# Designing a minibinder against a cystatin domain

The target is a cystatin domain-containing protein from Pentapetalae.

Target sequence: MRHHCLLLLSLVLVSYAARRSESALGGWSPIKDVNDSHVAEIANYAVSEYDKRSGAKLTLVKVSKGETQVVAGTNYRLVLKVKNGSTTASYQATVLEKPWLHFRNLTSFKPLRS

Starting binder sequence: SFDFDPILATIKDERQRRAFLRIAGNIREVYAEMQAAGLSARKQLKALRDQLRLYVAHGGDPAVARRMMQEIKRVVLQ

Backbone model:
């Protein structure tokens, strides 16, 4: 029983790893836990930076989903639900982070199609 | 500088070879930035190890990452 379960799990993991390897070739991979505290940090940075640049007063409601991309650092691409006064809207934000330089840069912040 | 050629020689899958060349390039770029910024060896090793953790998390081969980390340590701690 355990040997058969481990063999089947092993085959599933090998297949999963192969698919992940293809997406990791400069592609975007989904963030497993969008409620992770570091993801929240990046999301708050994105909204704060957008507000600073645009003069907006957006409030982060939640991170709906997100992806990472391995570069010399990490690119985060997050779908954010934000509040603008009494209205709620969704935006896609892209943030480059280089922790060794204490560097973050908001590279894109755009409304999702409506 | 980093000699990753012996590691690349052991990778036959084309997609894994491209992923390896990409992470190797990222490692070189991150290292150059840290050298320009004058970071300590400890901080350099942490940042480069974190890059390899991302590589593995995105489907990179852990055995390849382990061999790359050995070469990284050799260069950074010289």
């Amino acid at each position: 029983m355990r040997h058969h379960c481990l063999l089947l799990l092993s085959l599933v993991l090998v297949s999963y790893a192969a698919r992940r390897s293809e997406s990791a070739l400069g592609g975007w991979s989904p963030i497993k836990d969008v409620n992770d505290s570091h993801v929240a940090e990046i999301a708050n940075y994105a909204v704060s930076e957008y507000d600073k640049r645009s003069g907006a007063k957006l409030t982060l409601v939640k991170v709906s989903k997100g992806e990472t991309q391995v570069v010399a650092g990490t690119n985060y691409r997050l779908v954010l639900k934000v509040k603008n006064g009494s209205t709620t809207a969704s935006y896609q934000a892209t943030v480059l982070e280089k922790p060794w330089l204490h560097f973050r840069n908001l590279t894109s912040f755009k409304p999702l199609r409506s | 500088s980093f000699d990753f050629d012996p590691i690349l020689a052991t990778i036959k899958d084309e997609r894994q070879r491209r992923a390896f060349l990409r992470i190797a390039g990222n490692i070189r770029e991150v290292y150059a930035e840290m050298q320009a910024a004058g970071l300590s060896a400890r901080k350099q090793l942490k940042a480069l190890r974190d890059q390899l953790r991302l590589y593995v998390a995105h489907g990179g081969d852990p055995a390849v990452a382990r061999r790359m980390m050995q070469e990284i340590k050799r260069v950074v701690l010289q």

Every structure and outcome here is a computational prediction, with nothing measured at the bench.

## Helix 2 and the end of helix 3

What does p.Phe20Val do in the binder's second helix?

Computed binding goes up, making this variant the current lead. Neither side chain keeps contact with the target, but binder Ala19 gains packing against target Ala24, binder His58 against target Ser23, and binder Arg22 gains a hydrogen bond to the target's Val70 backbone. The smaller residue may help indirectly, by letting the helices settle differently.

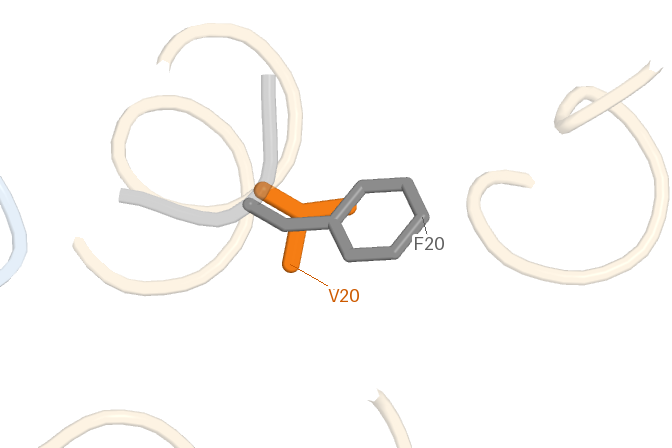
The site of p.Phe20Val, old side chain gray and new orange; target residues, blue in other close-ups, are too distant to appear. In every panel, a dashed line is a polar contact in that particular model; the discussion ignores those that don't recur across predictions.

How does the loop change p.Gly59Leu fare?

The modelled interaction gets weaker. Leucine rests against target Ala24, which glycine only grazes, but neighbouring binder His58 trades hydrogen bonds with target Ala24 and Thr68 for one with Ser29. The added bulk may disturb that neighbour.

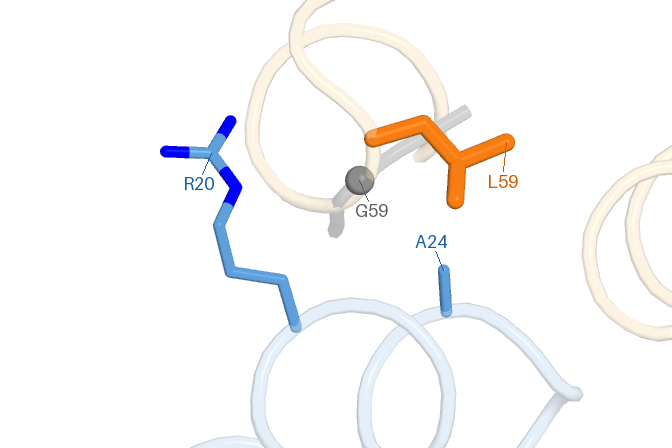
The change p.Gly59Leu beside target Arg20 and Ala24.

What follows from p.His58Gln in helix 3?

A large predicted loss. Histidine lies against target Ser23, Ser29 and Val70, hydrogen-bonds to Thr68 and pairs backbone to backbone with Ala24. Glutamine manages only Val70 packing and a bond to Ser29, suggesting a poorer fit to this patch.

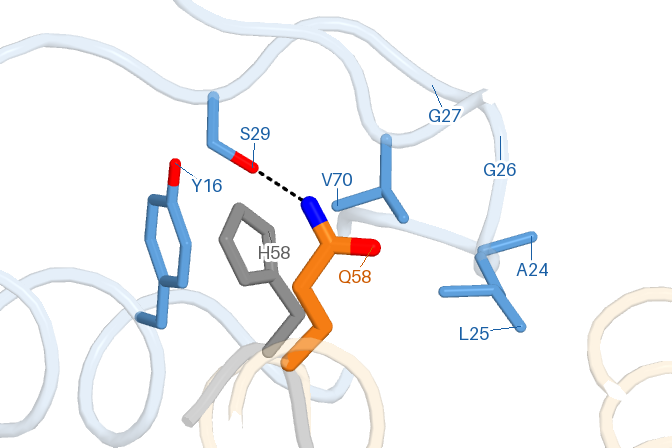
The change p.His58Gln, old binder overlaid on the new pose, near target Ala24, Ser29 and Val70.

Does p.Glu29Met make a difference?

Yes, computed binding goes down. Both side chains touch target Ala72, while binder Glu33 loses contact with target Leu101. These small differences do not clearly explain the result.

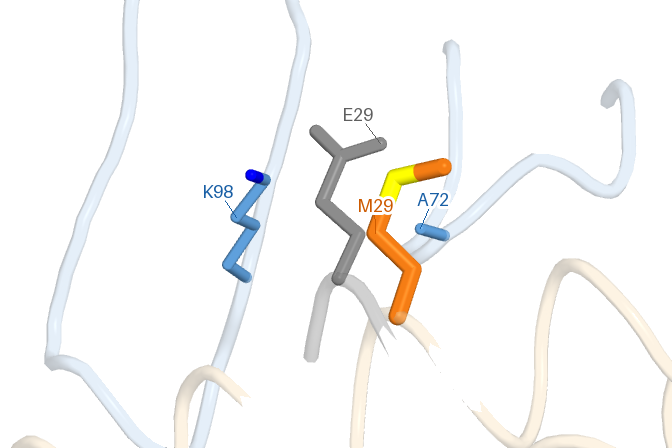
The change p.Glu29Met with target Ala72 and Lys98.

What happens when p.Arg15Ala, p.Arg18Lys and p.Arg22Glu come together?

They are expected to reduce affinity sharply. Binder position 15 loses its salt bridge to target Glu22, and position 18 its faint touch on target Leu25. Binder position 22 still meets Leu25 but gives up target Gly26 and the Val70 backbone bond. Glutamate cannot donate hydrogen bonds as arginine does, though no single change can be blamed.

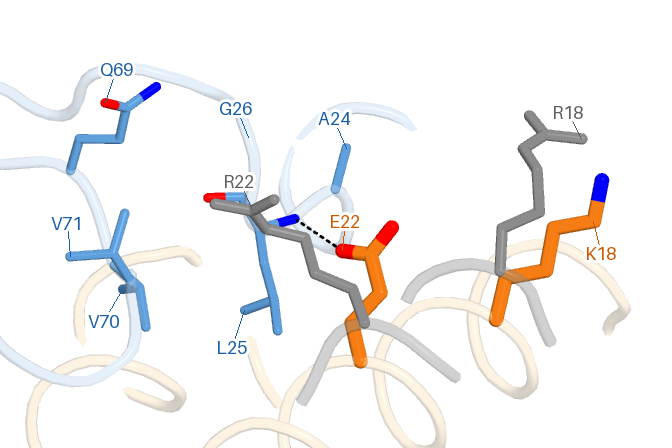
The changes p.Arg22Glu and p.Arg18Lys near target Leu25, Gly26 and Val70.

## Target Trp100 and the helix 3 face

How does p.Val30Ile affect the interface?

It brings a predicted gain and joins the current lead. Like valine, isoleucine sits against target Ala72 and Trp100, and its extra carbon plausibly fills that nonpolar space better. Binder Glu29 also gains a salt bridge to target Lys98.

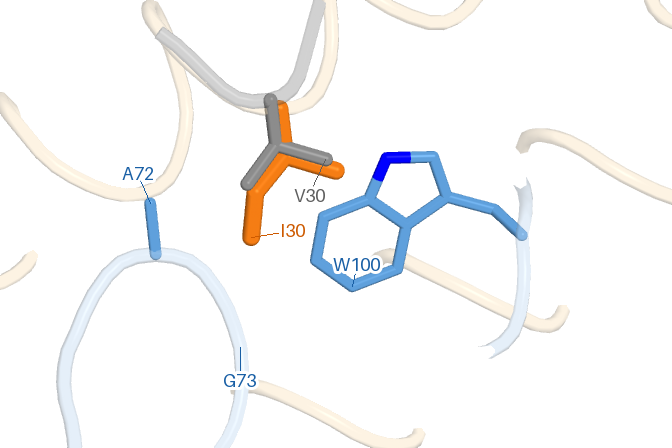
The change p.Val30Ile among target Ala72, Gly73 and Trp100.

What about combining p.Arg15Tyr, p.Gln51Asn and p.His58Gln?

The modelled interaction gets much weaker, and the binder shifts. Tyrosine swaps a hydrogen bond with target Ser21 for packing there and a bond to the Ala24 backbone. The shorter binder Asn51 reaches the backbone of target Val71 but no longer Gly73. Binder Gln58 exchanges bonds to target Ala24 and Thr68 for bonds to Gly26 and Gly27; unfavourable alone, it probably contributes here.

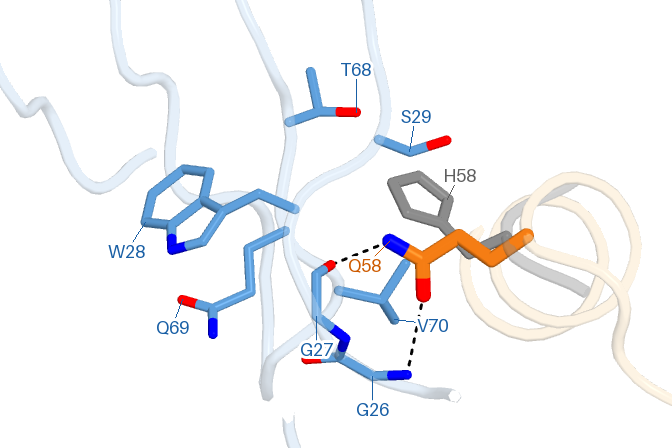
The change p.His58Gln, old binder overlaid on the new pose, near target Gly26, Gly27, Ser29 and Val70.

Where does p.His58Asn leave the design?

Computed binding holds about steady, and histidine stays. Asparagine keeps contact with target Ser23 and hydrogen-bonds to Ser29, but loses Val70 packing and the Ala24 and Thr68 bonds. Those bonds therefore seem dispensable, and glutamine's trouble may lie in its greater length or the missing Ser23 contact.

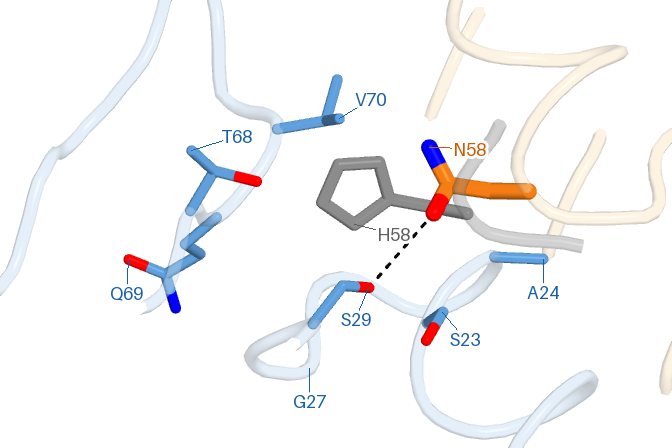
The change p.His58Asn near target Ser23, Ser29, Thr68 and Val70.

What is the effect of p.Ala47Lys?

Computed binding goes down steeply. Lysine touches target Trp100 as alanine does, but the binder moves, and its Arg22 and Gln51 lose backbone bonds to target Val70 and Val71, respectively. A long, charged side chain may be hard to accommodate here.

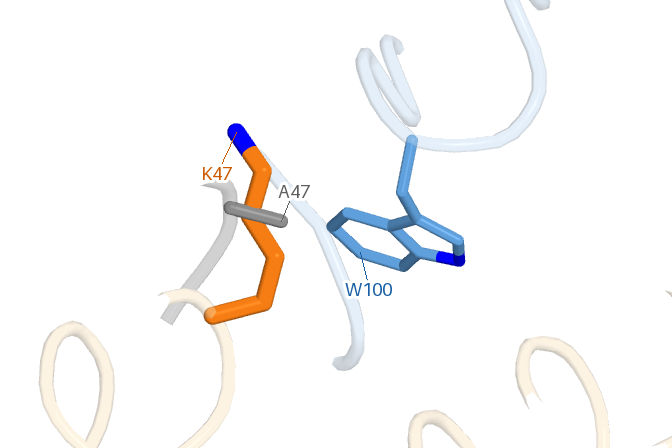
The change p.Ala47Lys beside target Trp100.

How do p.Glu29Gln, p.Ala47His and p.Ala57Ser perform together?

The modelled interaction gets stronger, and all three enter the current lead. Binder His47 adds target Pro99 to the existing Trp100 contact. Binder Gln29 stays against target Ala72 without the Lys98 salt bridge, and position 57 has no lasting contact before or after. Packing between rings is an appealing explanation, but histidine's share is not isolated.

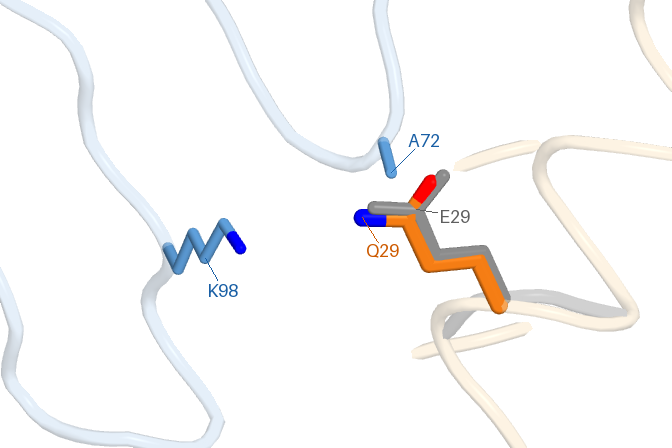
The change p.Glu29Gln with target Ala72 and Lys98.

## The helix 2 face and the adjoining loop

What comes of p.Arg15Leu, p.Asn26Ile and p.Gln29Trp?

Predicted affinity is essentially unchanged, so the current lead stands. Binder Leu15 loses the salt bridge to target Glu22, and binder Ile26 packs against target Val70 and Val71 without asparagine's backbone bond. Tryptophan, like glutamine, contacts target Ala72. New contacts from helix 3 may offset the lost polar ones.

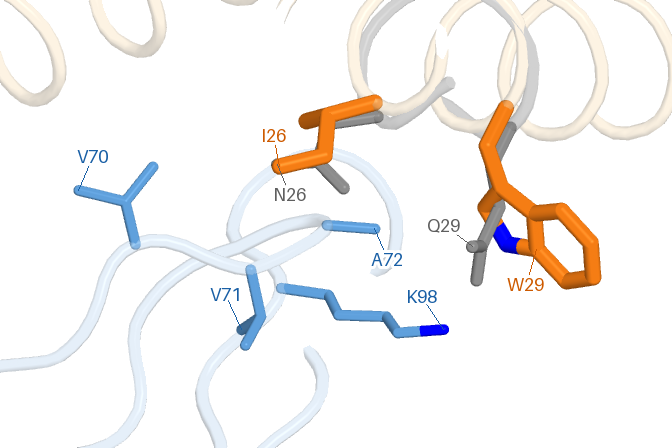
The changes p.Asn26Ile and p.Gln29Trp near target Val70, Val71, Ala72 and Lys98.

Does p.Met34Gln alter the picture?

Computed binding stays about level, and methionine is kept. Glutamine preserves the contact with target Trp100, suggesting that a polar side chain of similar length can serve here.

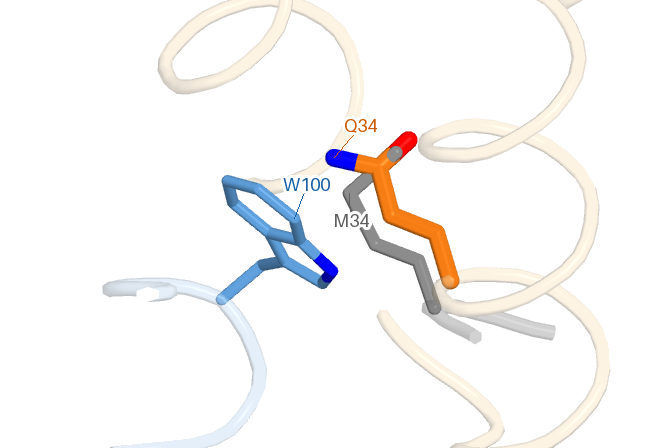
The change p.Met34Gln beside target Trp100.

What do p.Ala19Lys, p.Glu33Trp and p.Leu39Asp produce?

A large predicted loss, with no reliable placement of the binder. In the current lead, Ala19 meets target Ala24, Glu33 bonds to target Lys98 and Trp100, and Leu39 leans on that same tryptophan. Each change alters size or charge, but the new contacts and individual effects are unknown.

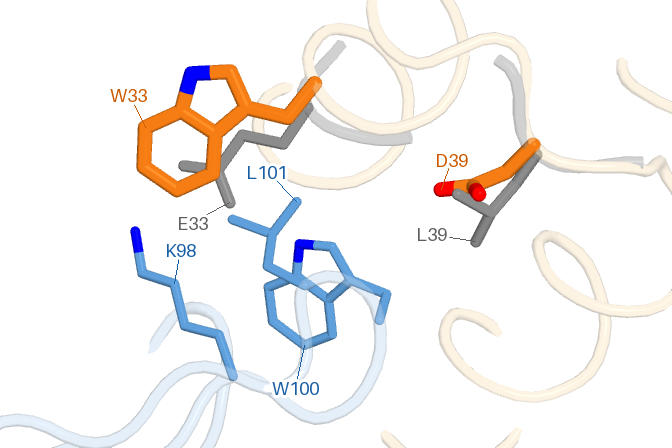
The changes p.Glu33Trp and p.Leu39Asp, overlaid on the earlier design's pose, with target Lys98, Trp100 and Leu101.

How does p.Ile30Leu compare with the current lead?

It is expected to reduce affinity greatly. Leucine still touches target Ala72 and Trp100, but binder Leu39 loses Trp100 and binder Gln51 loses its bond to target Gly73. Valine and isoleucine both branch next to the backbone, so shape seems to matter beyond hydrophobicity.

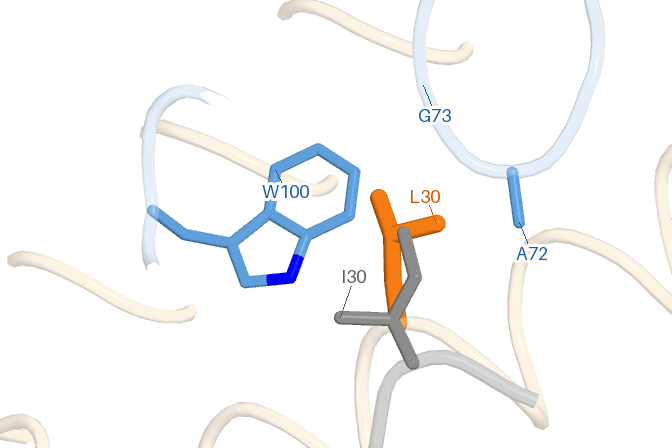
The change p.Ile30Leu among target Ala72, Gly73 and Trp100.

What results from p.Ala19Gly, p.Arg22Lys and p.Tyr55Lys?

The modelled interaction is about as strong as before, and none is retained. Glycine loses target Ala24, while binder Lys22 gives up target Leu25, Gly26 and the Val70 bond. Binder position 55 only brushes Val70 either way. Fresh packing by helix 3 against target Thr68, Gly73 and Thr74 may compensate.

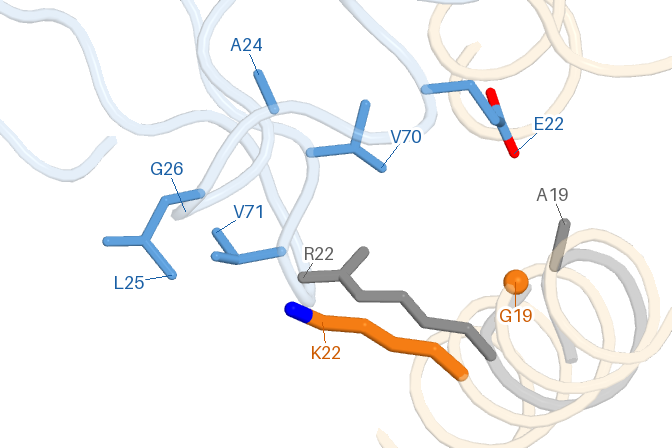
The changes p.Arg22Lys and p.Ala19Gly near target Ala24, Leu25, Gly26 and Val70.

What does reversing a charge with p.Glu33Arg do?

Computed binding falls sharply, and the binder's position becomes uncertain. Glutamate forms a salt bridge with target Lys98 and a hydrogen bond with Trp100. Arginine would probably repel the lysine and cannot accept that hydrogen bond.

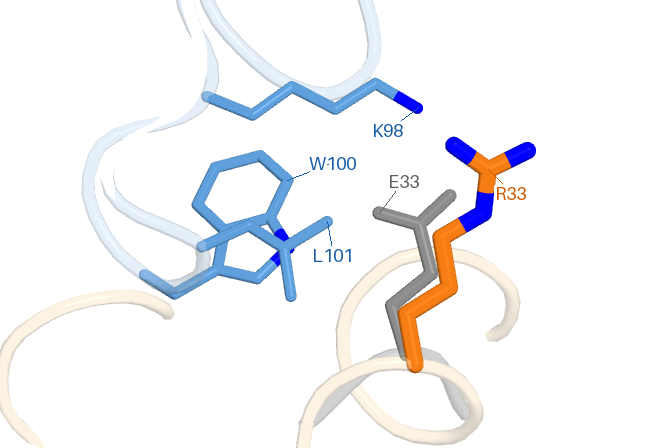
The change p.Glu33Arg, overlaid on the earlier design's pose, with target Lys98, Trp100 and Leu101.

How does the binder respond to p.Leu39His in its loop?

With a predicted loss, so leucine stays. Histidine replaces packing against target Trp100 with a hydrogen bond to its backbone, and binder Gln51 loses its bond to target Gly73. Nonpolar contact appears more useful here than the new bond.

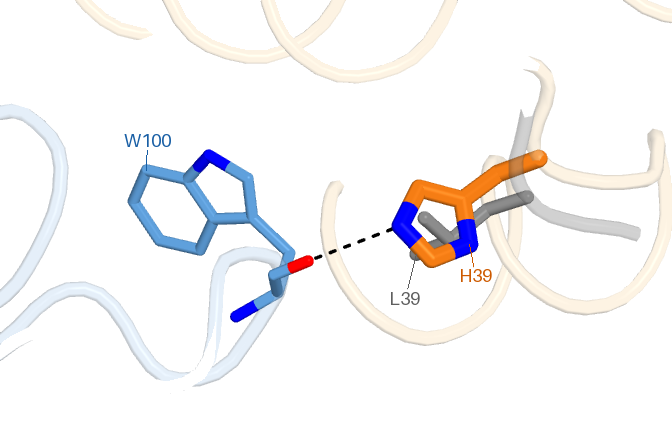
The change p.Leu39His beside target Trp100.

## The whole interface

The best design carries p.Phe20Val, p.Glu29Gln, p.Val30Ile, p.Ala47His and p.Ala57Ser. Its interface is confidently modelled, with a large predicted gain over the start.

Final binder sequence: SFDFDPILATIKDERQRRAVLRIAGNIRQIYAEMQAAGLSARKQLKHLRDQLRLYVSHGGDPAVARRMMQEIKRVVLQ

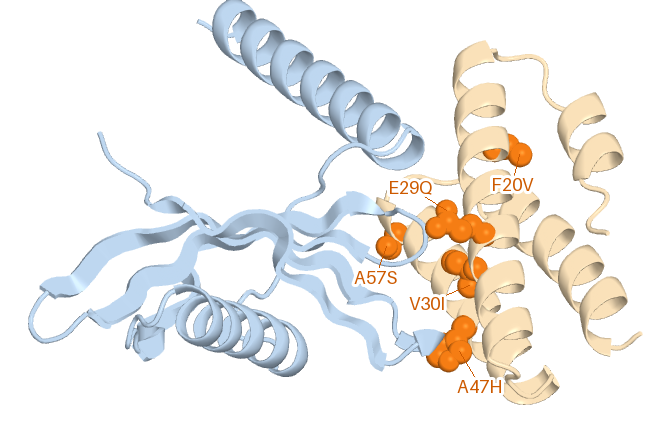
The final complex, target pale blue and binder pale orange, with side chains that differ from the start as orange spheres.

The predictions favour a close fit around target Trp100: isoleucine at binder position 30, leucine at 39 and glutamate at 33, which also pairs with target Lys98. Binder position 34 accepts methionine or glutamine, and histidine suits 47, at least alongside its companion changes. Away from direct contact, valine is preferred to phenylalanine at 20.

Along target Val70 to Gly73, binder Arg22, Asn26 and Gln51 supply hydrogen bonds to the backbone while binder Leu54 adds nonpolar packing, although the bonds from 22 and 26 appear replaceable in some combinations. Binder position 58 does best with histidine or asparagine. The predictions argue most strongly against leucine at 30, arginine at 33, lysine at 47 and glutamine at 58, and also disfavour methionine at 29, histidine at 39 and leucine at 59.